# Changing a nanobody against GrpE

The target is the nucleotide exchange factor GrpE from Actinomycetota.

Target sequence: MAVDKNNALEEEIKLELANSQEIKDYAEKVKTMDKGALEAELARLDDALEDAEDEMKQMIRQTGVHVYAVQIEASRDEFEREKARISEKKRLVNEAL

Starting nanobody, numbered sequentially along the chain: QVQLVESGGGVVQTGDSLMLSCTVSGHDFSPKAMGWFRQTPRKQREFVAAIIDDEGSTIYGNSVKGRFTVSRDNAKNMVYLRMNSLKPEDTAVYFCAVSRFLLPNVENPKLYYYWGQGTQVTVSS

All structures and binding outcomes here are computed predictions, and none has been measured.

## Glutamate in place of Lys110, arginine in place of Tyr113

In the binder's CDR3 loop, Lys110 rests against target Gln62 and hydrogen-bonds to Gln58 through its backbone. Tyr113 lies against target Asp54, Glu55 and Gln58. What does changing both do?

Prediction: The pair is predicted to be harmless but no improvement, so the starting design remains the baseline. Glu110 keeps the lysine's contacts. Arg113 adds salt bridges to target Asp51 and Asp54 and a hydrogen bond to Gln58. The contacts do not explain why no gain follows.

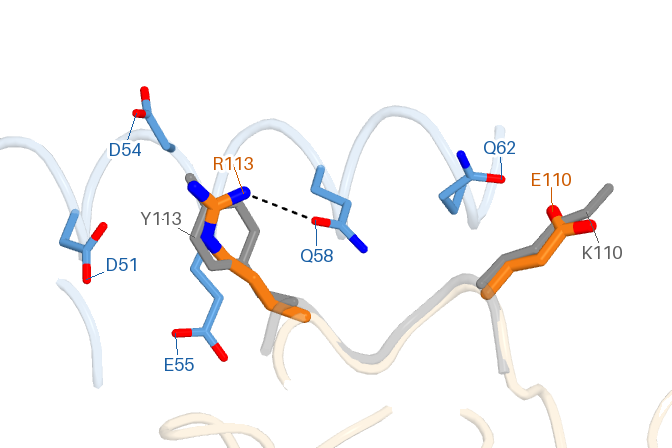
Arginine in place of Tyr113 and glutamate in place of Lys110, with old side chains gray, new ones orange, and target residues including Asp54, Gln58 and Gln62 blue. In every panel, a dashed line is a polar contact in that particular model; the text goes by what most predictions agree on, which may be fewer bonds.

## Lysine in place of Arg100, leucine in place of Pro104, threonine in place of Tyr112

In CDR3, Arg100 forms salt bridges with target Glu55 and Glu82, Pro104 touches target Thr63 and Gln71, and Tyr112's backbone hydrogen-bonds to target Gln58. How do the replacements fare?

Prediction: They are predicted to be very harmful, leaving no reliable binding pose. Keeping the positive charge at 100 is not enough here, though any of these changes could be responsible.

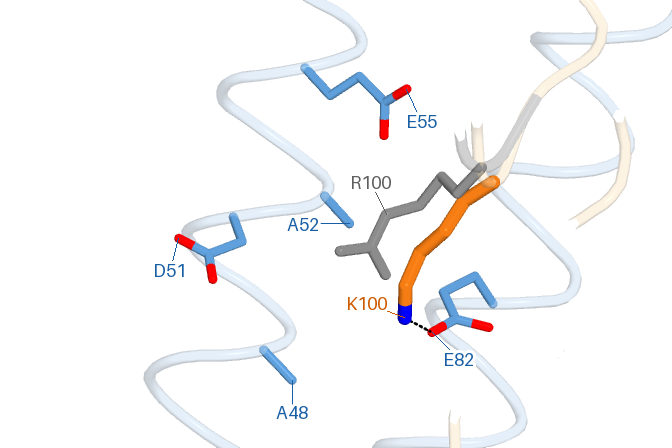
Lysine in place of Arg100, with target Glu55 and Glu82.

## Lysine in place of Ser99, valine in place of Leu111

Ser99 of CDR3 hydrogen-bonds to target Glu55, while Leu111 sits against target Gln62 and Thr63. What would you expect?

Prediction: This design is predicted to be harmful. Both new residues only graze the target, although binder Leu103 now meets target Met59. Lysine may be too long to replace serine's bond, and valine too short to fill leucine's space.

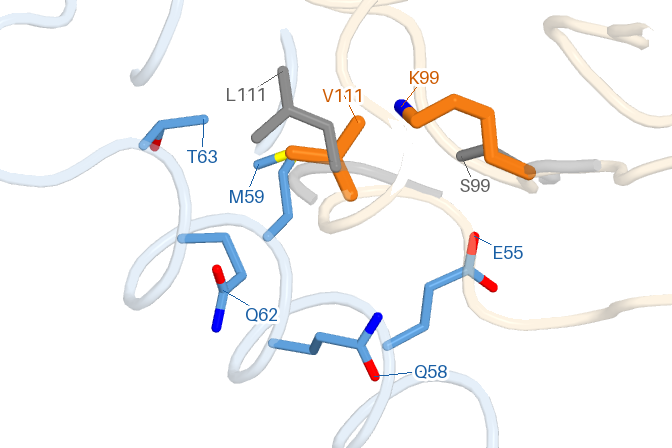
Valine in place of Leu111 and lysine in place of Ser99, with target Glu55, Gln62 and Thr63.

## Lysine in place of His27, tyrosine in place of Arg100, arginine in place of Phe101

His27 of CDR1 leans on target Arg44. Beside the salt-bridging Arg100, Phe101 nestles against target Glu55, Met56, Glu78 and Phe79. What follows from rearranging charges and rings?

Prediction: The combination is predicted to be very harmful, and no dependable complex emerges. It plausibly sacrifices both Arg100's charge pairing and Phe101's nonpolar packing.

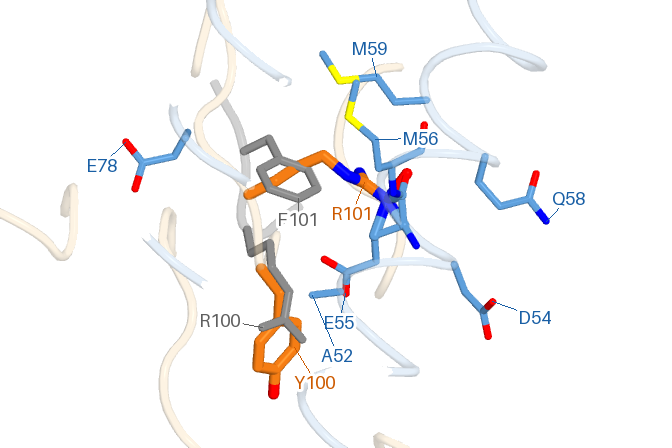
Arginine in place of Phe101 and tyrosine in place of Arg100, with target Glu55, Met56 and Glu78.

## Histidine in place of Tyr113, isoleucine in place of Tyr114

At the end of CDR3, Tyr113 covers target Asp54, Glu55 and Gln58, whereas Tyr114 only brushes target Asp51 and Glu55. How do smaller side chains compare?

Prediction: Together they are predicted to be harmful. The pose becomes uncertain, so reduced packing against the target helix is only a possible cause.

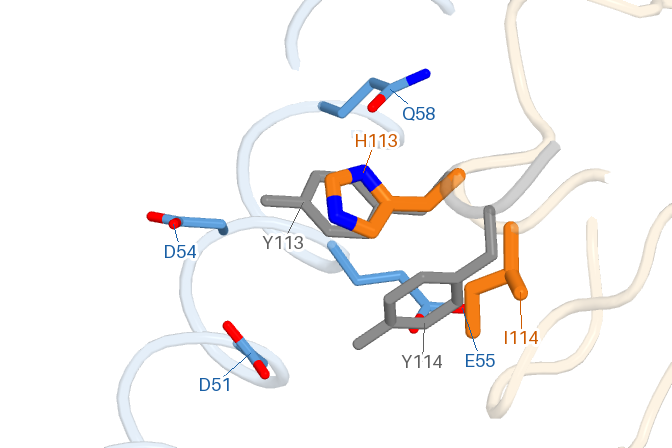
Histidine in place of Tyr113 and isoleucine in place of Tyr114, with target Asp51, Asp54, Glu55 and Gln58.

## Leucine in place of Arg100, lysine in place of Leu102, phenylalanine in place of Tyr114

Arg100 pairs with target glutamates, Leu102's backbone hydrogen-bonds to target Ser75 and Glu78, and Tyr114 makes little contact. What happens when the positive charge moves along CDR3?

Prediction: A very harmful result is predicted, with no trustworthy pose. Leucine cannot form arginine's salt bridges, and Lys102 apparently does not compensate.

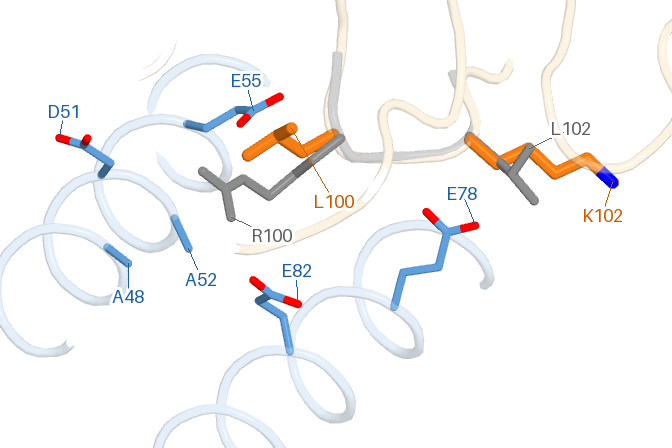
Leucine in place of Arg100 and lysine in place of Leu102, overlaid on the baseline pose with target Glu55, Glu78 and Glu82.

## Aspartate in place of Phe101, histidine in place of Tyr113

Phe101's partners include target Met56 and Phe79, and Tyr113's include target Asp54 and Gln58. How does a more polar pair perform?

Prediction: It is predicted to be very harmful, and the binder cannot be placed reliably. Aspartate probably loses nonpolar packing while bringing negative charge near target Glu55 and Glu78. His113 may contribute too.

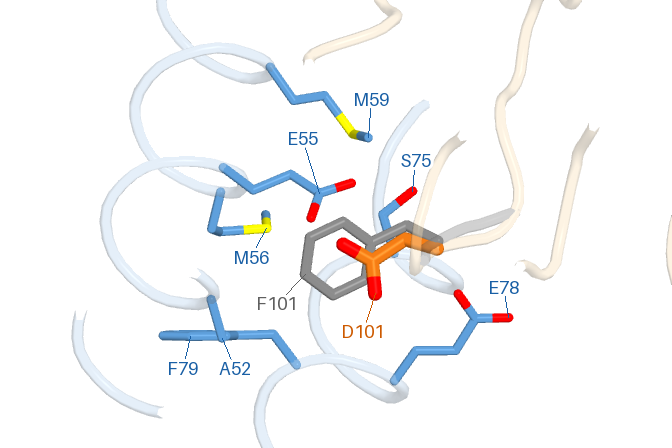
Aspartate in place of Phe101, overlaid on the baseline pose with target Met56, Glu78 and Phe79.

## Glycine in place of Lys32, methionine in place of Phe101, lysine in place of Tyr114

Lys32 of CDR1 grazes target Glu78, Tyr114 grazes target Asp51 and Glu55, and Phe101 presses against target Met56 and Phe79. What happens if all change but position 101 stays nonpolar?

Prediction: The changes are predicted to be very harmful, giving no credible pose. Flexible methionine may substitute poorly for a flat ring, and glycine may loosen CDR1.

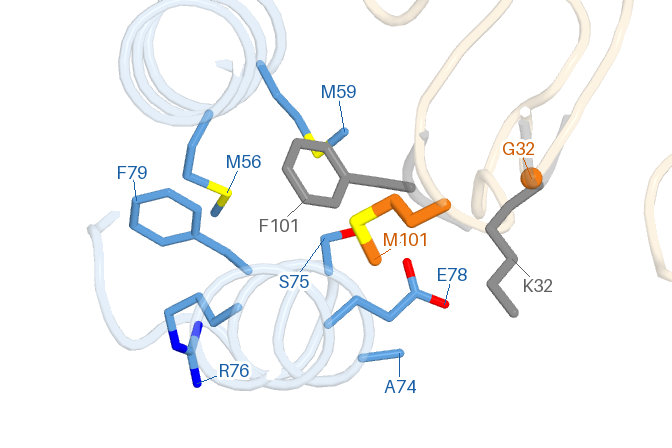
Methionine in place of Phe101 and glycine in place of Lys32, overlaid on the baseline pose with target Met56, Glu78 and Phe79.

## Serine in place of Leu102, arginine in place of Tyr113

Leu102 holds target Ser75 and Glu78 through its backbone, and Tyr113 lies along target Asp54, Glu55 and Gln58. What do these polar replacements bring?

Prediction: They are predicted to be very helpful, and this design becomes the baseline. Ser102 keeps the backbone bonds and adds a side-chain hydrogen bond to target Glu78. Arg113 hydrogen-bonds to target Gln58 and lies against Asp54 and Glu55. Binder Asp28 also gains a salt bridge to target Arg85.

Both new side chains are hydrogen-bond donors, which likely suits this acidic surface. Arg113 brought no gain alongside Glu110, which points toward serine, but neither change is tested alone.

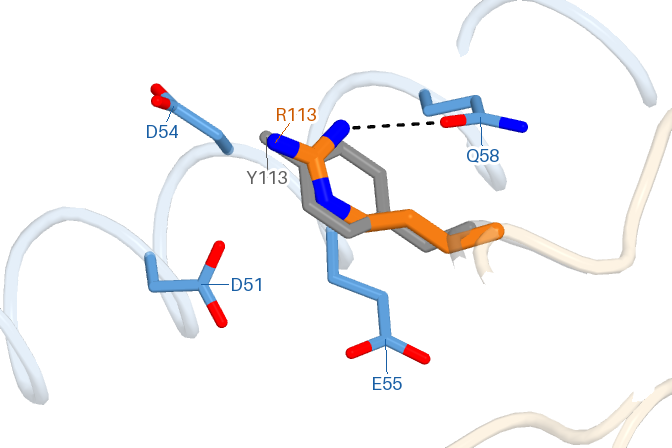
Arginine in place of Tyr113, with target Asp51, Asp54, Glu55 and Gln58.

## Valine in place of Ala33, threonine in place of Ser57, alanine in place of Ser99

Ala33 in CDR1 and Ser57 in CDR2 make no consistent target contact, while Ser99 hydrogen-bonds to target Glu55. What effect do these small changes have?

Prediction: The set is predicted to be helpful and joins the baseline. Val33 and Thr57 still lack steady contact, Ala99 only skims target Glu55, and binder Lys32 gains a salt bridge to target Glu78. The changed residues' own contacts do not explain the gain, which may reflect loop positioning.

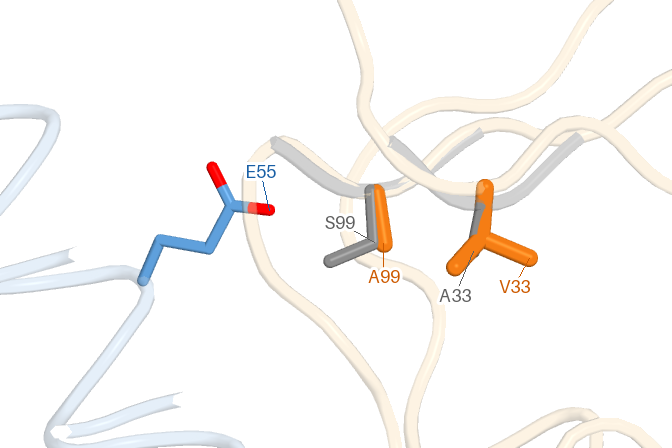
Alanine in place of Ser99 and valine in place of Ala33, with target Glu55.

## Aspartate in place of Phe101, alanine in place of Ser102, valine in place of Arg113

Phe101 now sits among target Met56, Ser75, Glu78, Phe79 and Glu82. The side chains of Ser102 and Arg113 hydrogen-bond to target Glu78 and Gln58, respectively. How does this design compare?

Prediction: It is predicted to be very harmful, with no convincing pose. Alanine and valine cannot make those bonds, and nearby target glutamates probably repel the aspartate.

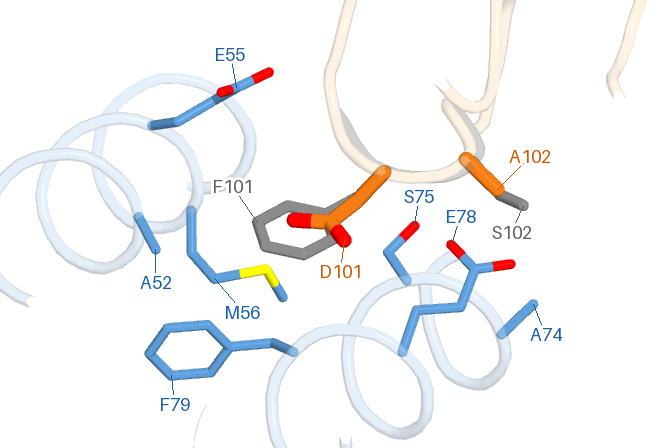
Aspartate in place of Phe101 and alanine in place of Ser102, overlaid on the baseline pose with target Met56, Glu78 and Phe79.

## Tryptophan in place of Asp28, alanine in place of Arg100, threonine in place of Ser102

Asp28 of CDR1 forms salt bridges with target Arg85 and Lys89 but lies near the like-charged Glu22. Arg100 pairs with target Glu55 and Glu82, and Ser102 bonds to target Ser75 and Glu78. What is the net effect?

Prediction: On balance, the changes are predicted to be harmful. Trp28 settles against target Ala48, Asp51, Ala52 and Glu82, Thr102 keeps serine's bonds, and Ala100 retains only a backbone bond to target Glu55. Binder His27 loses target Arg44. The new packing seemingly cannot repay the lost salt bridges.

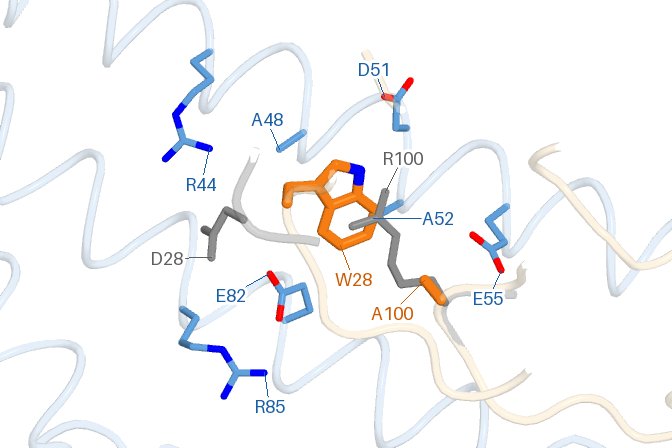
Tryptophan in place of Asp28 and alanine in place of Arg100, with target Ala48, Glu55, Glu82 and Arg85.

## Glutamate in place of Leu103, isoleucine in place of Tyr112

In CDR3, Leu103 lightly touches target Met59 and Ser75, and Tyr112 now just brushes target Gln58. What does replacing them do?

Prediction: Replacing both is predicted to be very harmful. Glu103 lies against target Met59 and Ile112 remains marginal, but binder His27 loses its hydrogen bond to target Arg44, and binder Lys32 its salt bridge. Added negative charge may suit this surface poorly, or the old residues may support the loop.

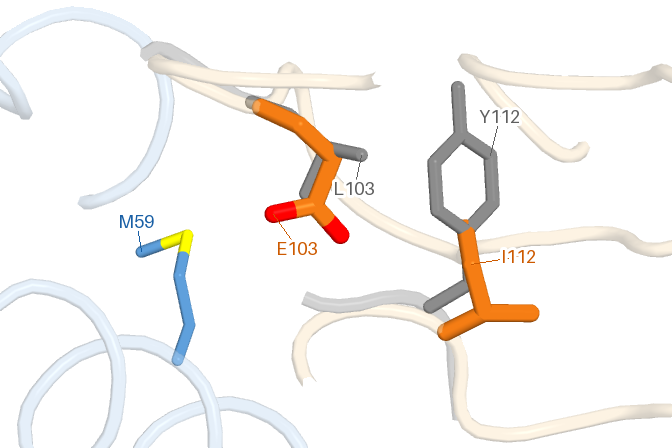
Glutamate in place of Leu103 and isoleucine in place of Tyr112, with target Met59.

## Aspartate in place of Ser102, arginine in place of Lys110, threonine in place of Tyr112

Ser102's hydroxyl bonds to target Glu78, Lys110 contacts target Gln58 and Gln62, and Tyr112 skims that same Gln58. Which way does this design go?

Prediction: It is predicted to be very harmful, and no reliable pose remains. Aspartate would face target Glu78 with a like charge, a plausible cause, although Thr112 also appeared in an earlier design that lost its pose.

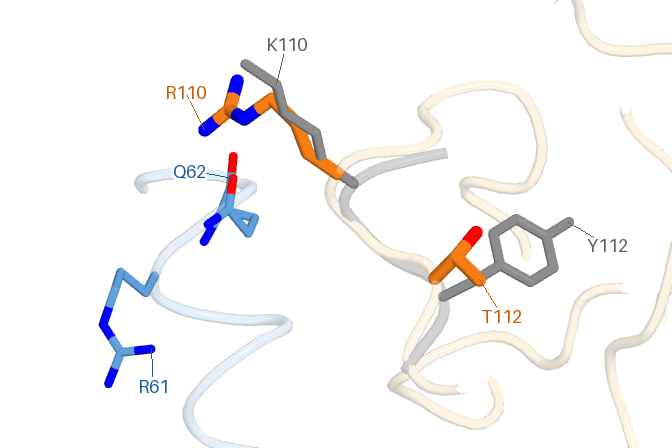
Arginine in place of Lys110 and threonine in place of Tyr112, overlaid on the baseline pose with target Arg61 and Gln62.

## Threonine in place of Ser102, tyrosine in place of Leu103, phenylalanine in place of Tyr112

Ser102 bonds to target Ser75 and Glu78, while binder Leu103 and Tyr112 scarcely reach the target. How do uncharged replacements fare?

Prediction: Their combined effect is predicted to be very harmful. Thr102 keeps its bonds, and Tyr103 hydrogen-bonds to target Glu55 and touches Met59. However, salt bridges from binder Asp28 and Lys32 to target Arg85 and Glu78 disappear, perhaps because added bulk shifts the binder.

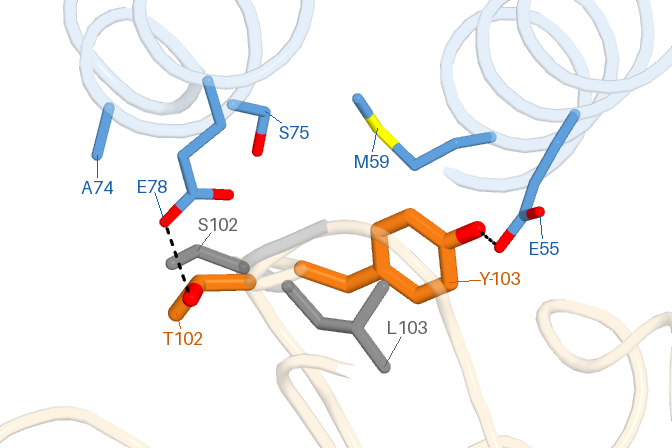
Threonine in place of Ser102 and tyrosine in place of Leu103, with target Glu55, Met59 and Glu78.

## Glutamate in place of Asp28, alanine in place of Ser102

Asp28 pairs with target Arg85 and Lys89, and Ser102's hydroxyl with target Glu78. What comes of lengthening the acid and removing the hydroxyl?

Prediction: Doing both is predicted to be harmful. Glu28 switches to target Arg44, which binder His27 no longer contacts, and Ala102 keeps only the backbone bonds. Either the rearranged CDR1 contacts or the missing hydroxyl could account for the decline.

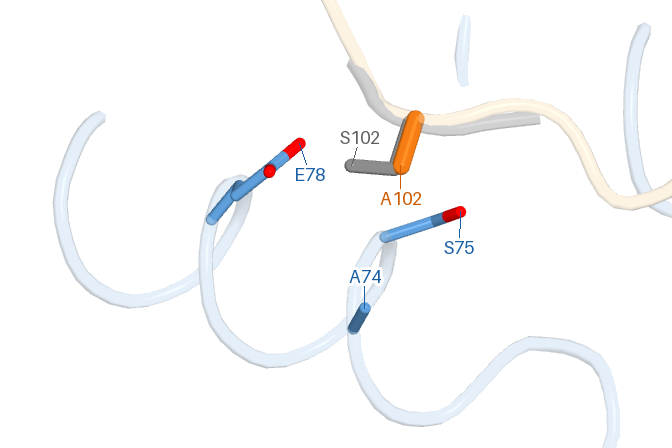
Alanine in place of Ser102, with target Ala74, Ser75 and Glu78.

## Methionine in place of Phe101, tyrosine in place of Ser102

Phe101 fits against target Met56 and Phe79, and Ser102 bonds to target Ser75 and Glu78. What if the aromatic ring moves one position along?

Prediction: The move is predicted to be very harmful. Met101 still reaches target Met56 and Phe79, while Tyr102 leans on target Ala74 and loses the bonds to Glu78. Binder Arg113 also loses its bond to target Gln58. Tyrosine is probably too long to place its hydroxyl as serine does, and methionine may share the blame.

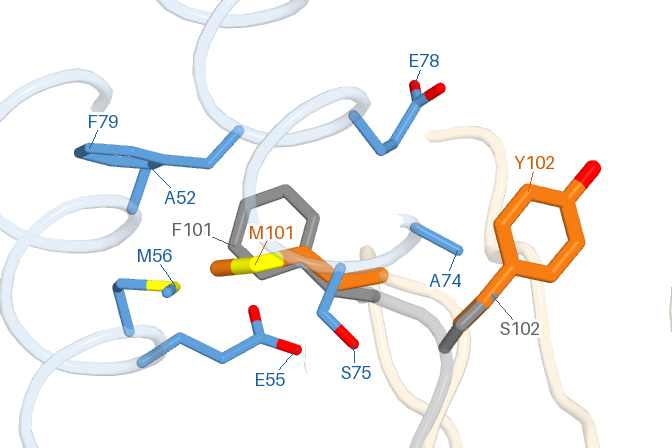
Methionine in place of Phe101 and tyrosine in place of Ser102, with target Met56, Ala74, Glu78 and Phe79.

## The resulting design

The best design carries valine in place of Ala33, threonine in place of Ser57, alanine in place of Ser99, serine in place of Leu102 and arginine in place of Tyr113. Together these changes are predicted to be very helpful relative to the start, with moderate confidence in the modelled interface.

Final sequence: QVQLVESGGGVVQTGDSLMLSCTVSGHDFSPKVMGWFRQTPRKQREFVAAIIDDEGTTIYGNSVKGRFTVSRDNAKNMVYLRMNSLKPEDTAVYFCAVARFSLPNVENPKLYRYWGQGTQVTVSS

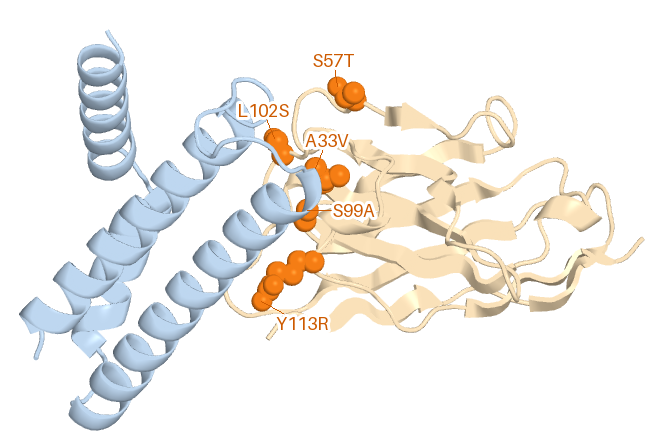
The final complex, with the target pale blue, the binder pale orange, and side chains that differ from the start as orange spheres.

Against this acidic, mostly helical site, the predictions favor a CDR3 with arginine at 100 for target Glu55 and Glu82, phenylalanine at 101 for target Met56 and Phe79, and a small hydroxyl side chain at 102 for target Glu78. Binder Pro104, Lys110 and Leu111 supply packing around target Gln62 and Thr63, while Arg113 bonds to target Gln58. In CDR1, the predictions favor His27 against target Arg44, a short acid at 28 for target Arg85 and Lys89, and Lys32 for target Glu78.

They disfavor designs that replace Arg100, Phe101 or Tyr112, put acids at binder positions 101 to 103, or add tyrosine at 102 or 103, even when new contacts appear. Because every change comes in combination, each single-position preference remains an inference.